The target is the protein component of ribonuclease P from Escherichia coli O6:H1.

Target sequence: MVKLAFPRELRLLTPSQFTFVFQQPQRAGTPQITILGRLNSLGHPRIGLTVAKKNVRRAHERNRIKRLTRESFRLRQHELPAMDFVVVAKKGVADLDNRALSEALEKLWRRHCRLARGP

Starting nanobody, numbered sequentially along the chain: EVQLVESGGGLVQPGRSLTLSCAASGFTDGPPFMGWYRQAPGKQRELVAAIFDSIIYYADSVKGRFTISRDNAKNSIYLQMNSLRPEDTALYYCAAMPFTRRDEGEYWGQGTQVTVSS

Predicted starting complex, target first:
């Protein structure tokens, strides 16, 4: 039985964990969302989210975006490479409804899987 | 046109201080990520200090000695480097990532040399 929980070990929690990705990021994006990634040595992926107030003014919209992004990651956690991911929500992300946001995230996760396999 | 210009490097004795500045121009809004990297001879470039939205990061080798700060009105960052050591000798680069709908780029300055020597 494959578990789809979202424990703390799957999260980026410290500044160092977030900025590890910025050393050498693998990048995939849409006009509304960028996902940066970097291979780790943990054997499983981790995720950190940034949804800045300057890009998403209303708190319930920021919470919606965070929830859908975490859910998308949680459901795919066993298919993703062992990478640390930083998700950057950009202006316009709140205009995506739940289906459009989920579809965008799925495409970005697949793109990172392809990039991590290399040539 | 995006431009990053570093200044403030130089030759100093161990234990002294320097302040690096990086002026960013050509961005519509202040980039969410701005950081200082350094590259010593024979080594890989490393992230020294960064600001990403509300997150402030320092490499372990510089914690307590270096302070990054940002002036959002000027789109500038600064690196106050105290208690400098010979191992801080490197070419210091400013970098910015705007994360806008139209601009997914990484932007780099040309670097400013810091040499810590007797």
């Amino acid at each position: 039985m494959v578990k789809l929980a979202f424990p703390r070990e799957l999260r980026l929690l410290t500044p160092s964990q977030f900025t590890f990705v910025f050393q050498q990021p693998q990048r995939a994006g849409t006009p509304q969302i960028t996902i940066l990634g970097r291979l780790n040595s943990l054997g499983h992926p981790r995720i950190g989210l940034t949804v800045a107030k300057k890009n998403v003014r209303r708190a319930h919209e920021r919470n919606r975006i965070k929830r859908l992004t975490r859910e998308s990651f949680r459901l795919r956690q066993h298919e993703l490479p062992a990478m640390d991911f930083v998700v950057v929500a950009k202006k316009g992300v709140a205009d995506l409804d739940n289906r459009a946001l989920s579809e965008a995230l799925e495409k970005l996760w697949r793109r990172h899987c392809r990039l991590a396999r290399g040539p | 046109e995006v431009q990053l210009v570093e200044s403030g490097g130089g030759l100093v004795q161990p234990g002294r201080s320097l302040t690096l500045s990086c002026a960013a121009s050509g961005f519509t809004d202040g980039p969410p990520f701005m950081g200082w990297y350094r590259q010593a001879p024979g080594k890989q470039r490393e992230l020294v200090a960064a600001i990403f939205d509300s997150i402030i990061y320092y490499a372990d080798s510089v914690k307590g000695r270096f302070t990054i700060s940002r002036d959002n009105a000027k789109n500038s960052i600064y690196l106050q480097m105290n208690s400098l050591r010979p191992e801080d000798t490197a070419l210091y680069y400013c970098a910015a990532m705007p994360f806008t709908r139209r601009d997914e780029g990484e932007y780099w300055g040309q670097g400013t040399q810091v040499t810590v020597s007797s």

All structures and binding effects described here are computed, not measured.

Engineered into the starting binder, the proline 32 to aspartate mutation tightens predicted binding. In CDR1, Pro32 only grazes the target's Lys54, whereas the negatively charged Asp32 forms a salt bridge with it, as does the binder's Asp29. This charge pairing may outweigh two losses: the hydrogen bond from framework Tyr37 to the backbone of target Phe22, and the salt bridge from Glu106 to target Arg27. This variant becomes the running best.

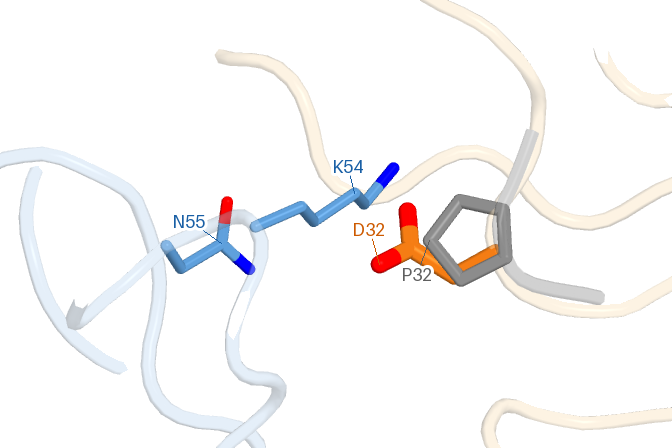
Proline 32 (gray) to aspartate (orange), with target Lys54 and Asn55 in blue. Each close-up shows one of several predicted models, with close polar atoms joined by dashes; only those that persist from model to model count as bonds in the text.

Predicted affinity declines from the running best with phenylalanine 33 to tyrosine and isoleucine 55 to tyrosine. Residue 33 in CDR1 still rests against target Phe22, and residue 55 in CDR2 against target Pro15 and Phe18. The added hydroxyls and bulk find no new partners and may suit these nonpolar surfaces poorly, although neither mutation can be blamed alone. Both are discarded.

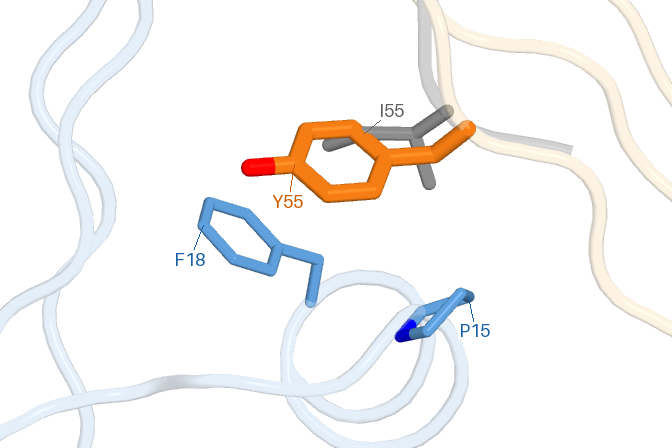
Isoleucine 55 to tyrosine, beside target Pro15 and Phe18.

Within the binder, changing aspartate 53 to isoleucine and glutamate 104 to aspartate slightly increases predicted affinity. In CDR2, Asp53 touches only target Ala52, while the nonpolar Ile53 covers Thr50 too. In CDR3, the shorter Asp104 keeps the hydrogen bond to target Thr34 and the salt bridge to Lys90, adding packing against Thr34 and a backbone hydrogen bond to Arg27. The binder's Tyr37 and Glu106 also recover their lost interactions. Either mutation could be responsible, and both enter the running best.

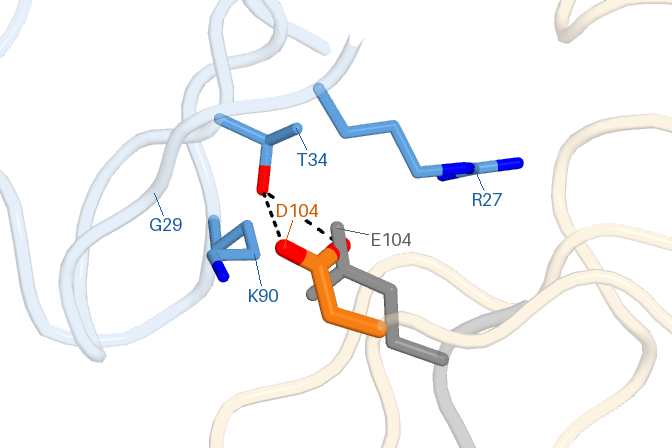
Glutamate 104 to aspartate, with target Arg27, Thr34 and Lys90.

Introduced into the running best, the aspartate 32 to proline mutation roughly preserves modelled binding. The salt bridge to target Lys54 disappears, but backbone hydrogen bonds form from the binder's Arg45 and Leu47 to target Gln23, and from Thr100 to target Lys90. These may compensate, so the bridge seems dispensable when proline takes its place here. The running best keeps Asp32.

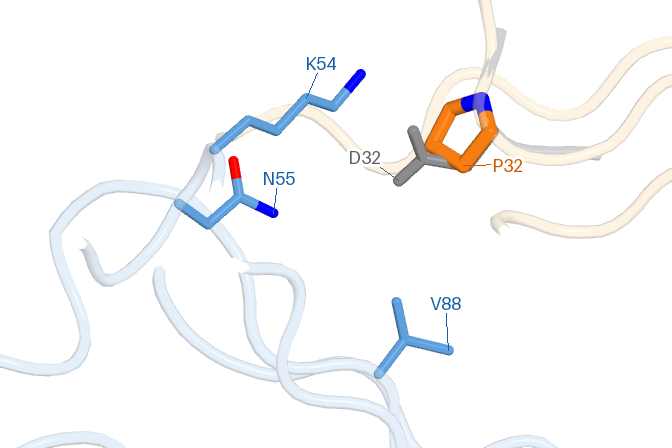
Aspartate 32 to proline, with target Lys54, Asn55 and Val88.

Computed affinity falls far below the running best with glycine 30 to aspartate and glutamate 106 to aspartate. In CDR1, a glancing contact with target Lys54 becomes a backbone hydrogen bond, while residue 106 in CDR3 still pairs with target Arg27. However, the binder shifts on the target, separating Tyr37, Leu47 and Phe52 from target Phe22, Gln23 and Val88, respectively. Losing glycine's flexibility or shortening the acid might drive this movement. Neither mutation is kept.

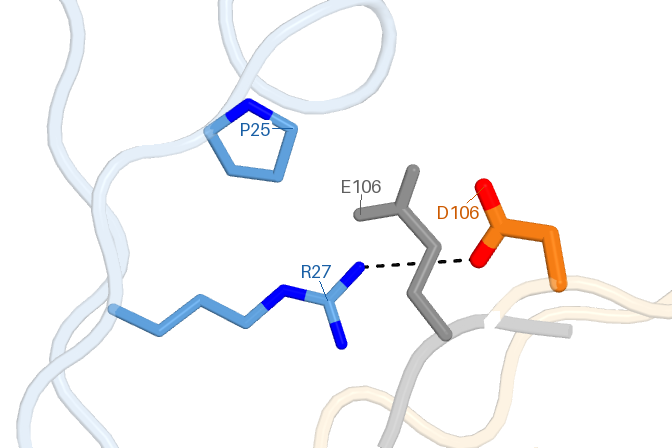
Glutamate 106 to aspartate, near target Pro25 and Arg27.

Changing isoleucine 53 to aspartate, serine 54 to threonine, arginine 101 to glutamate and arginine 102 to serine decreases the binder's expected affinity. Asp53 retains target Ala52 but gives up Thr50. In CDR3, Glu101 lies against target Pro31 as the arginine does, and positions 54 and 102 have no stable partner before or after. Reduced CDR2 packing and the loss of the binder's Tyr37 hydrogen bond are plausible causes, but the four effects cannot be separated. The running best stands.

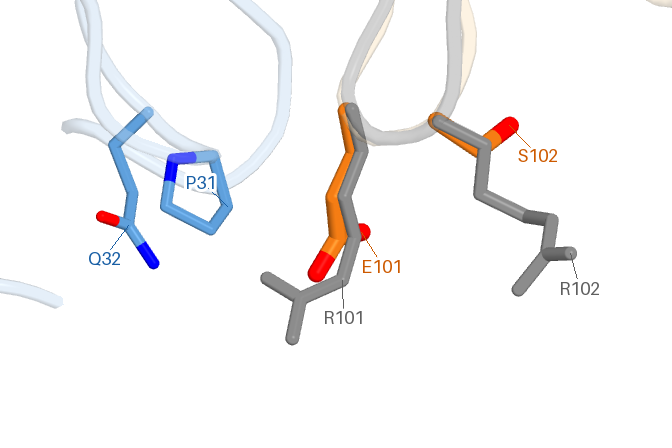
Arginine 101 to glutamate and arginine 102 to serine, with target Pro31 and Gln32.

Engineered together into the running best, aspartate 32 to asparagine, isoleucine 53 to glycine, threonine 100 to lysine and arginine 101 to glycine slightly loosen predicted binding. Asn32 reduces the salt bridge with target Lys54 to a hydrogen bond, and Gly53 has no side chain to cover target Thr50 and Ala52. Lys100, like the threonine, only brushes target Lys90. Gly101 trades contact with target Pro31 for a backbone hydrogen bond to Lys90, while the binder's Arg102 takes over at Pro31. This CDR3 rearrangement may soften the losses, but the variant is set aside.

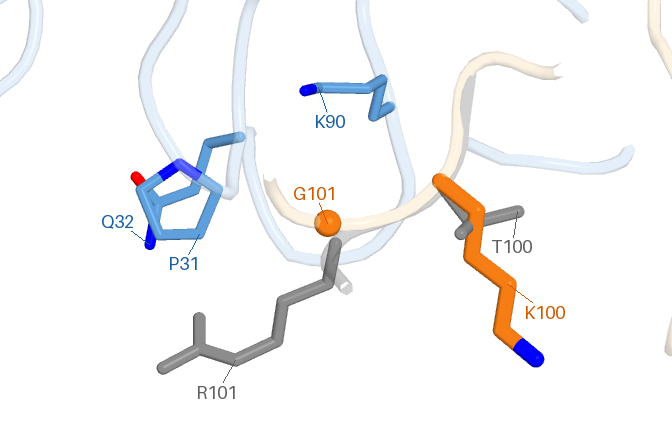
Arginine 101 to glycine and threonine 100 to lysine, with target Pro31, Gln32 and Lys90.

Modelled affinity drops below the running best with aspartate 32 to asparagine and arginine 102 to threonine. The neutral amide again offers target Lys54 a hydrogen bond in place of a salt bridge, and neither residue at 102 engages the target steadily. Framework Leu47 also loses target Thr19 and Gln23, and Ile53 loses target Thr50. Weaker charge pairing and looser packing may both contribute. Neither mutation is carried forward.

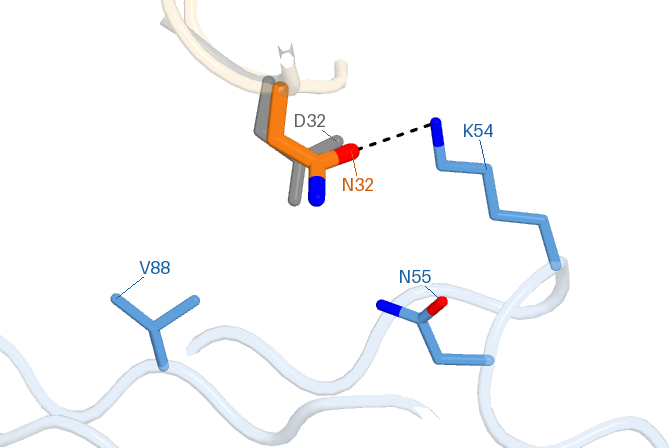
Aspartate 32 to asparagine, with target Lys54, Asn55 and Val88.

Within the binder, the phenylalanine 52 to leucine and threonine 100 to tyrosine changes lower predicted affinity. The Phe52 ring in CDR2 spans target Phe22 on a helix and Thr50, Val86 and Val88 on the strands. The smaller Leu52 reaches only the helix, at Phe18 and Phe22. Tyr100 turns a marginal contact with target Lys90 into a backbone hydrogen bond. The lost strand packing is a likely explanation, though the paired mutations leave this unproven. The running best is unchanged.

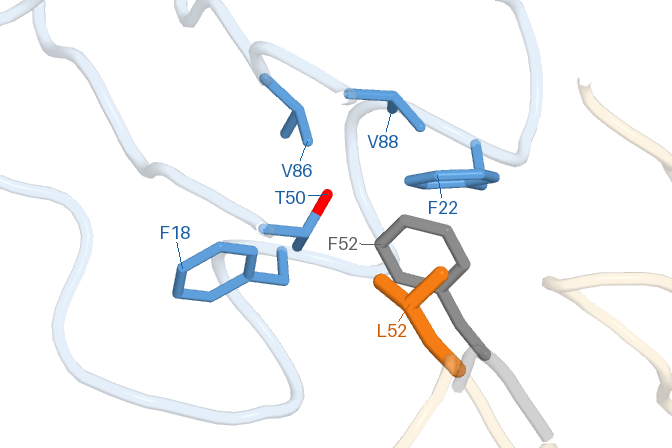
Phenylalanine 52 to leucine, among target Phe18, Phe22, Thr50, Val86 and Val88.

Placed alone in the running best, the aspartate 32 to asparagine mutation greatly loosens computed binding. The salt bridge to target Lys54 again becomes a hydrogen bond, Phe52 loses target Val86, and Asp104 loses its backbone bond to target Arg27. Since the two side chains are similar in size, charge probably matters. Yet proline is tolerated here without any charge, perhaps because it restrains the loop. The milder declines of the earlier Asn32 variants suggest that their other mutations offset some of the cost. Asp32 stays.

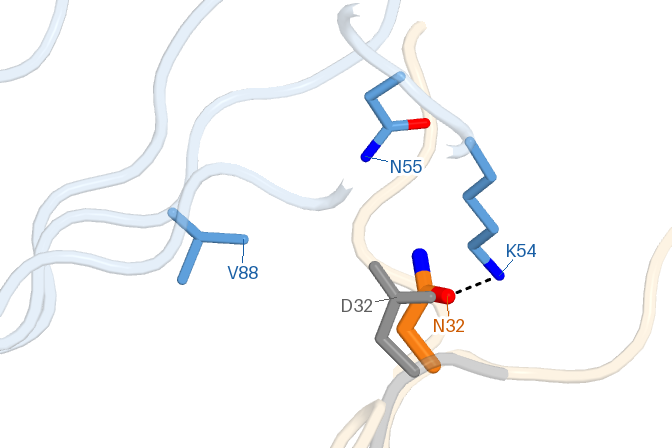
Aspartate 32 to asparagine, shown with target Lys54, Asn55 and Val88.

Expected affinity declines steeply from the running best with proline 98 to alanine. Pro98 in CDR3 has no lasting target contact, and Ala98 merely skims target Arg27. The neighboring Phe99, however, leaves target Phe22 and gains Arg27, while Phe52 loses target Val88 and Leu47 loses target Gln23. In this setting, proline's rigid ring may help position the residues that do the packing. The mutation is rejected.

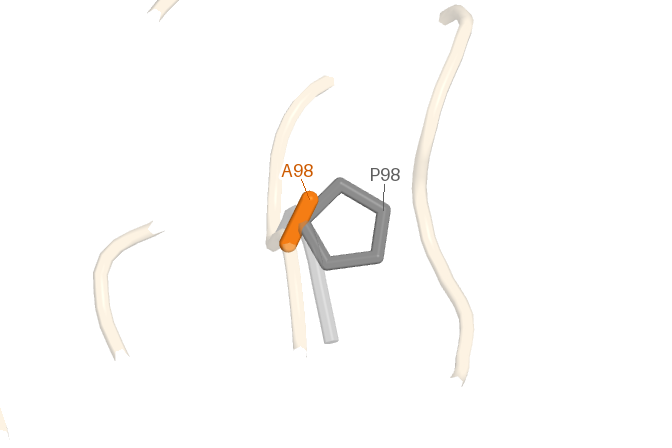
Proline 98 to alanine, with no target residue near enough to be drawn.

Changing phenylalanine 33 to methionine and arginine 101 to leucine sharply decreases the binder's predicted affinity. Met33 still meets target Phe22, though without an aromatic ring, and Leu101 adds target Thr30 to the existing Pro31 contact. Meanwhile, Asp32 switches from target Lys54 to Lys90, and the binder's Tyr37 loses its hydrogen bond. The extra nonpolar contact apparently fails to repay this rearrangement, which either mutation could cause. Both are dropped.

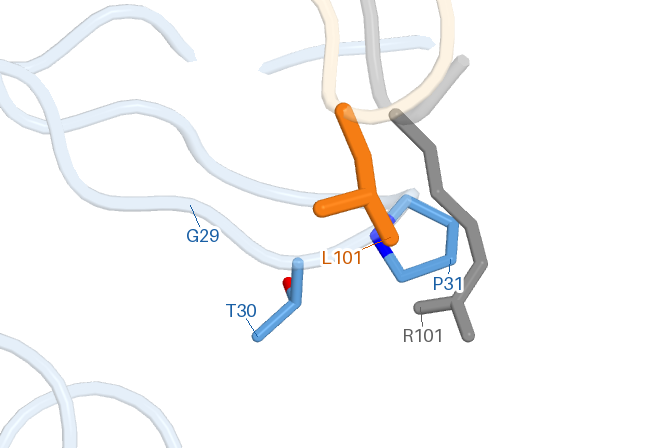
Arginine 101 to leucine, with the old binder laid onto the new pose, near target Gly29, Thr30 and Pro31.

Built into the running best, the aspartate 32 to proline and aspartate 104 to glutamate mutations greatly weaken modelled binding. Pro32 leaves only a faint contact with target Lys54 in place of the salt bridge. Glu104 holds target Thr34 and Lys90 but lacks the backbone hydrogen bond to Arg27. Because Pro32 alone is roughly neutral, the comparison implicates Glu104, at least alongside that proline. Its extra methylene may fit this site less well. Both aspartates remain.

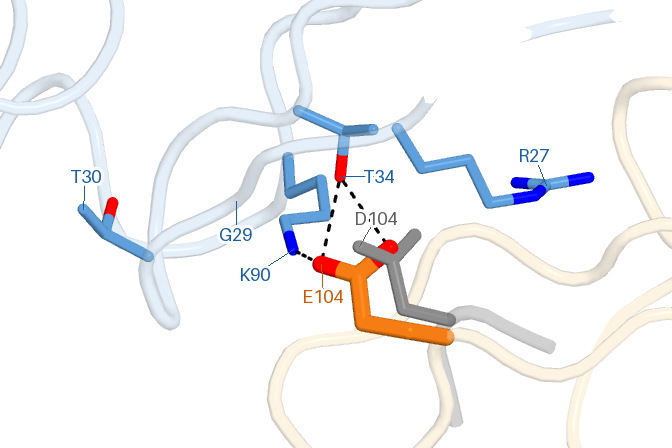
Aspartate 104 to glutamate, with target Arg27, Thr34 and Lys90.

Predicted affinity improves slightly over the running best with serine 54 to threonine, tyrosine 57 to leucine, proline 98 to alanine and glutamate 106 to aspartate. In CDR2, Tyr57 lies on target Pro15, Ser16 and Thr19, whereas Leu57 exchanges Ser16 for Phe18 and Phe22, plausibly a better hydrophobic match. Unlike proline, Ala98 makes a backbone hydrogen bond to target Arg27. Asp106 keeps the salt bridge to that arginine, and residue 54 still has no steady partner. Ala98 and Asp106 each appear in much poorer variants above, so context seems to matter, and no single mutation earns the credit. All four are kept.

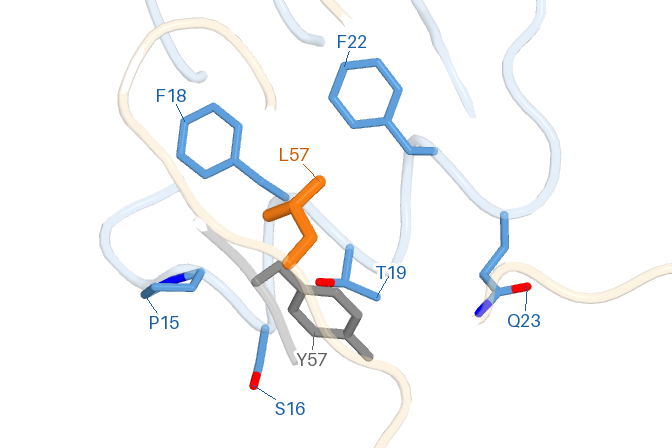
Tyrosine 57 to leucine, with target Pro15, Ser16, Phe18, Thr19 and Phe22.

This last variant is the best overall and is predicted to bind far better than the starting nanobody. It carries Asp32, Ile53, Thr54, Leu57, Ala98, Asp104 and Asp106.

Final sequence: EVQLVESGGGLVQPGRSLTLSCAASGFTDGPDFMGWYRQAPGKQRELVAAIFITIILYADSVKGRFTISRDNAKNSIYLQMNSLRPEDTALYYCAAMAFTRRDDGDYWGQGTQVTVSS

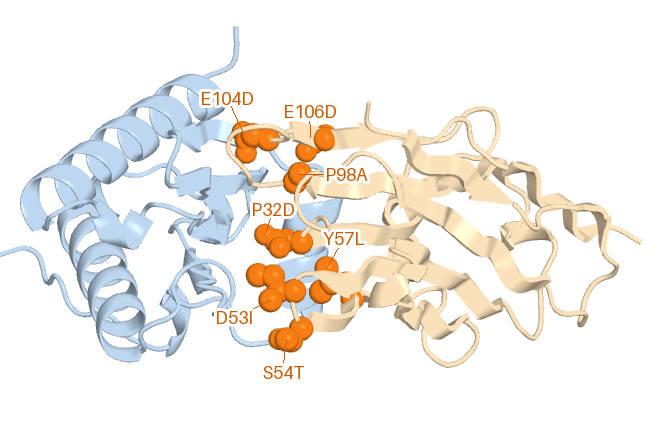
The final complex, with the target in pale blue, the binder in pale orange and side chains that differ from the start as orange spheres.

Against this target, the predictions favor a hydrophobic center with acidic edges. The binder's Phe33, Leu47, Phe52, Leu57 and Met97 surround target Phe22, whose backbone bonds to framework Tyr37. Aromatic rings at binder positions 52 and 99 cover the target's strands, while branched nonpolar side chains suit position 53, against target Thr50 and Ala52, and positions 55 and 57, against target Pro15 and Phe18. At the edges, the binder's Asp32 pairs with target Lys54, Asp104 with target Arg27 and Lys90, and an acid at 106 with target Arg27.

The predictions disfavor asparagine at binder position 32, glutamate at 104 alongside Pro32, and alanine at 98 introduced alone. More tentatively, since these mutations occur only in combinations, they argue against replacing Gly30, Phe33 or Phe52, or enlarging Ile55 to tyrosine. They tend to favor a new peripheral contact only when the central packing is largely maintained.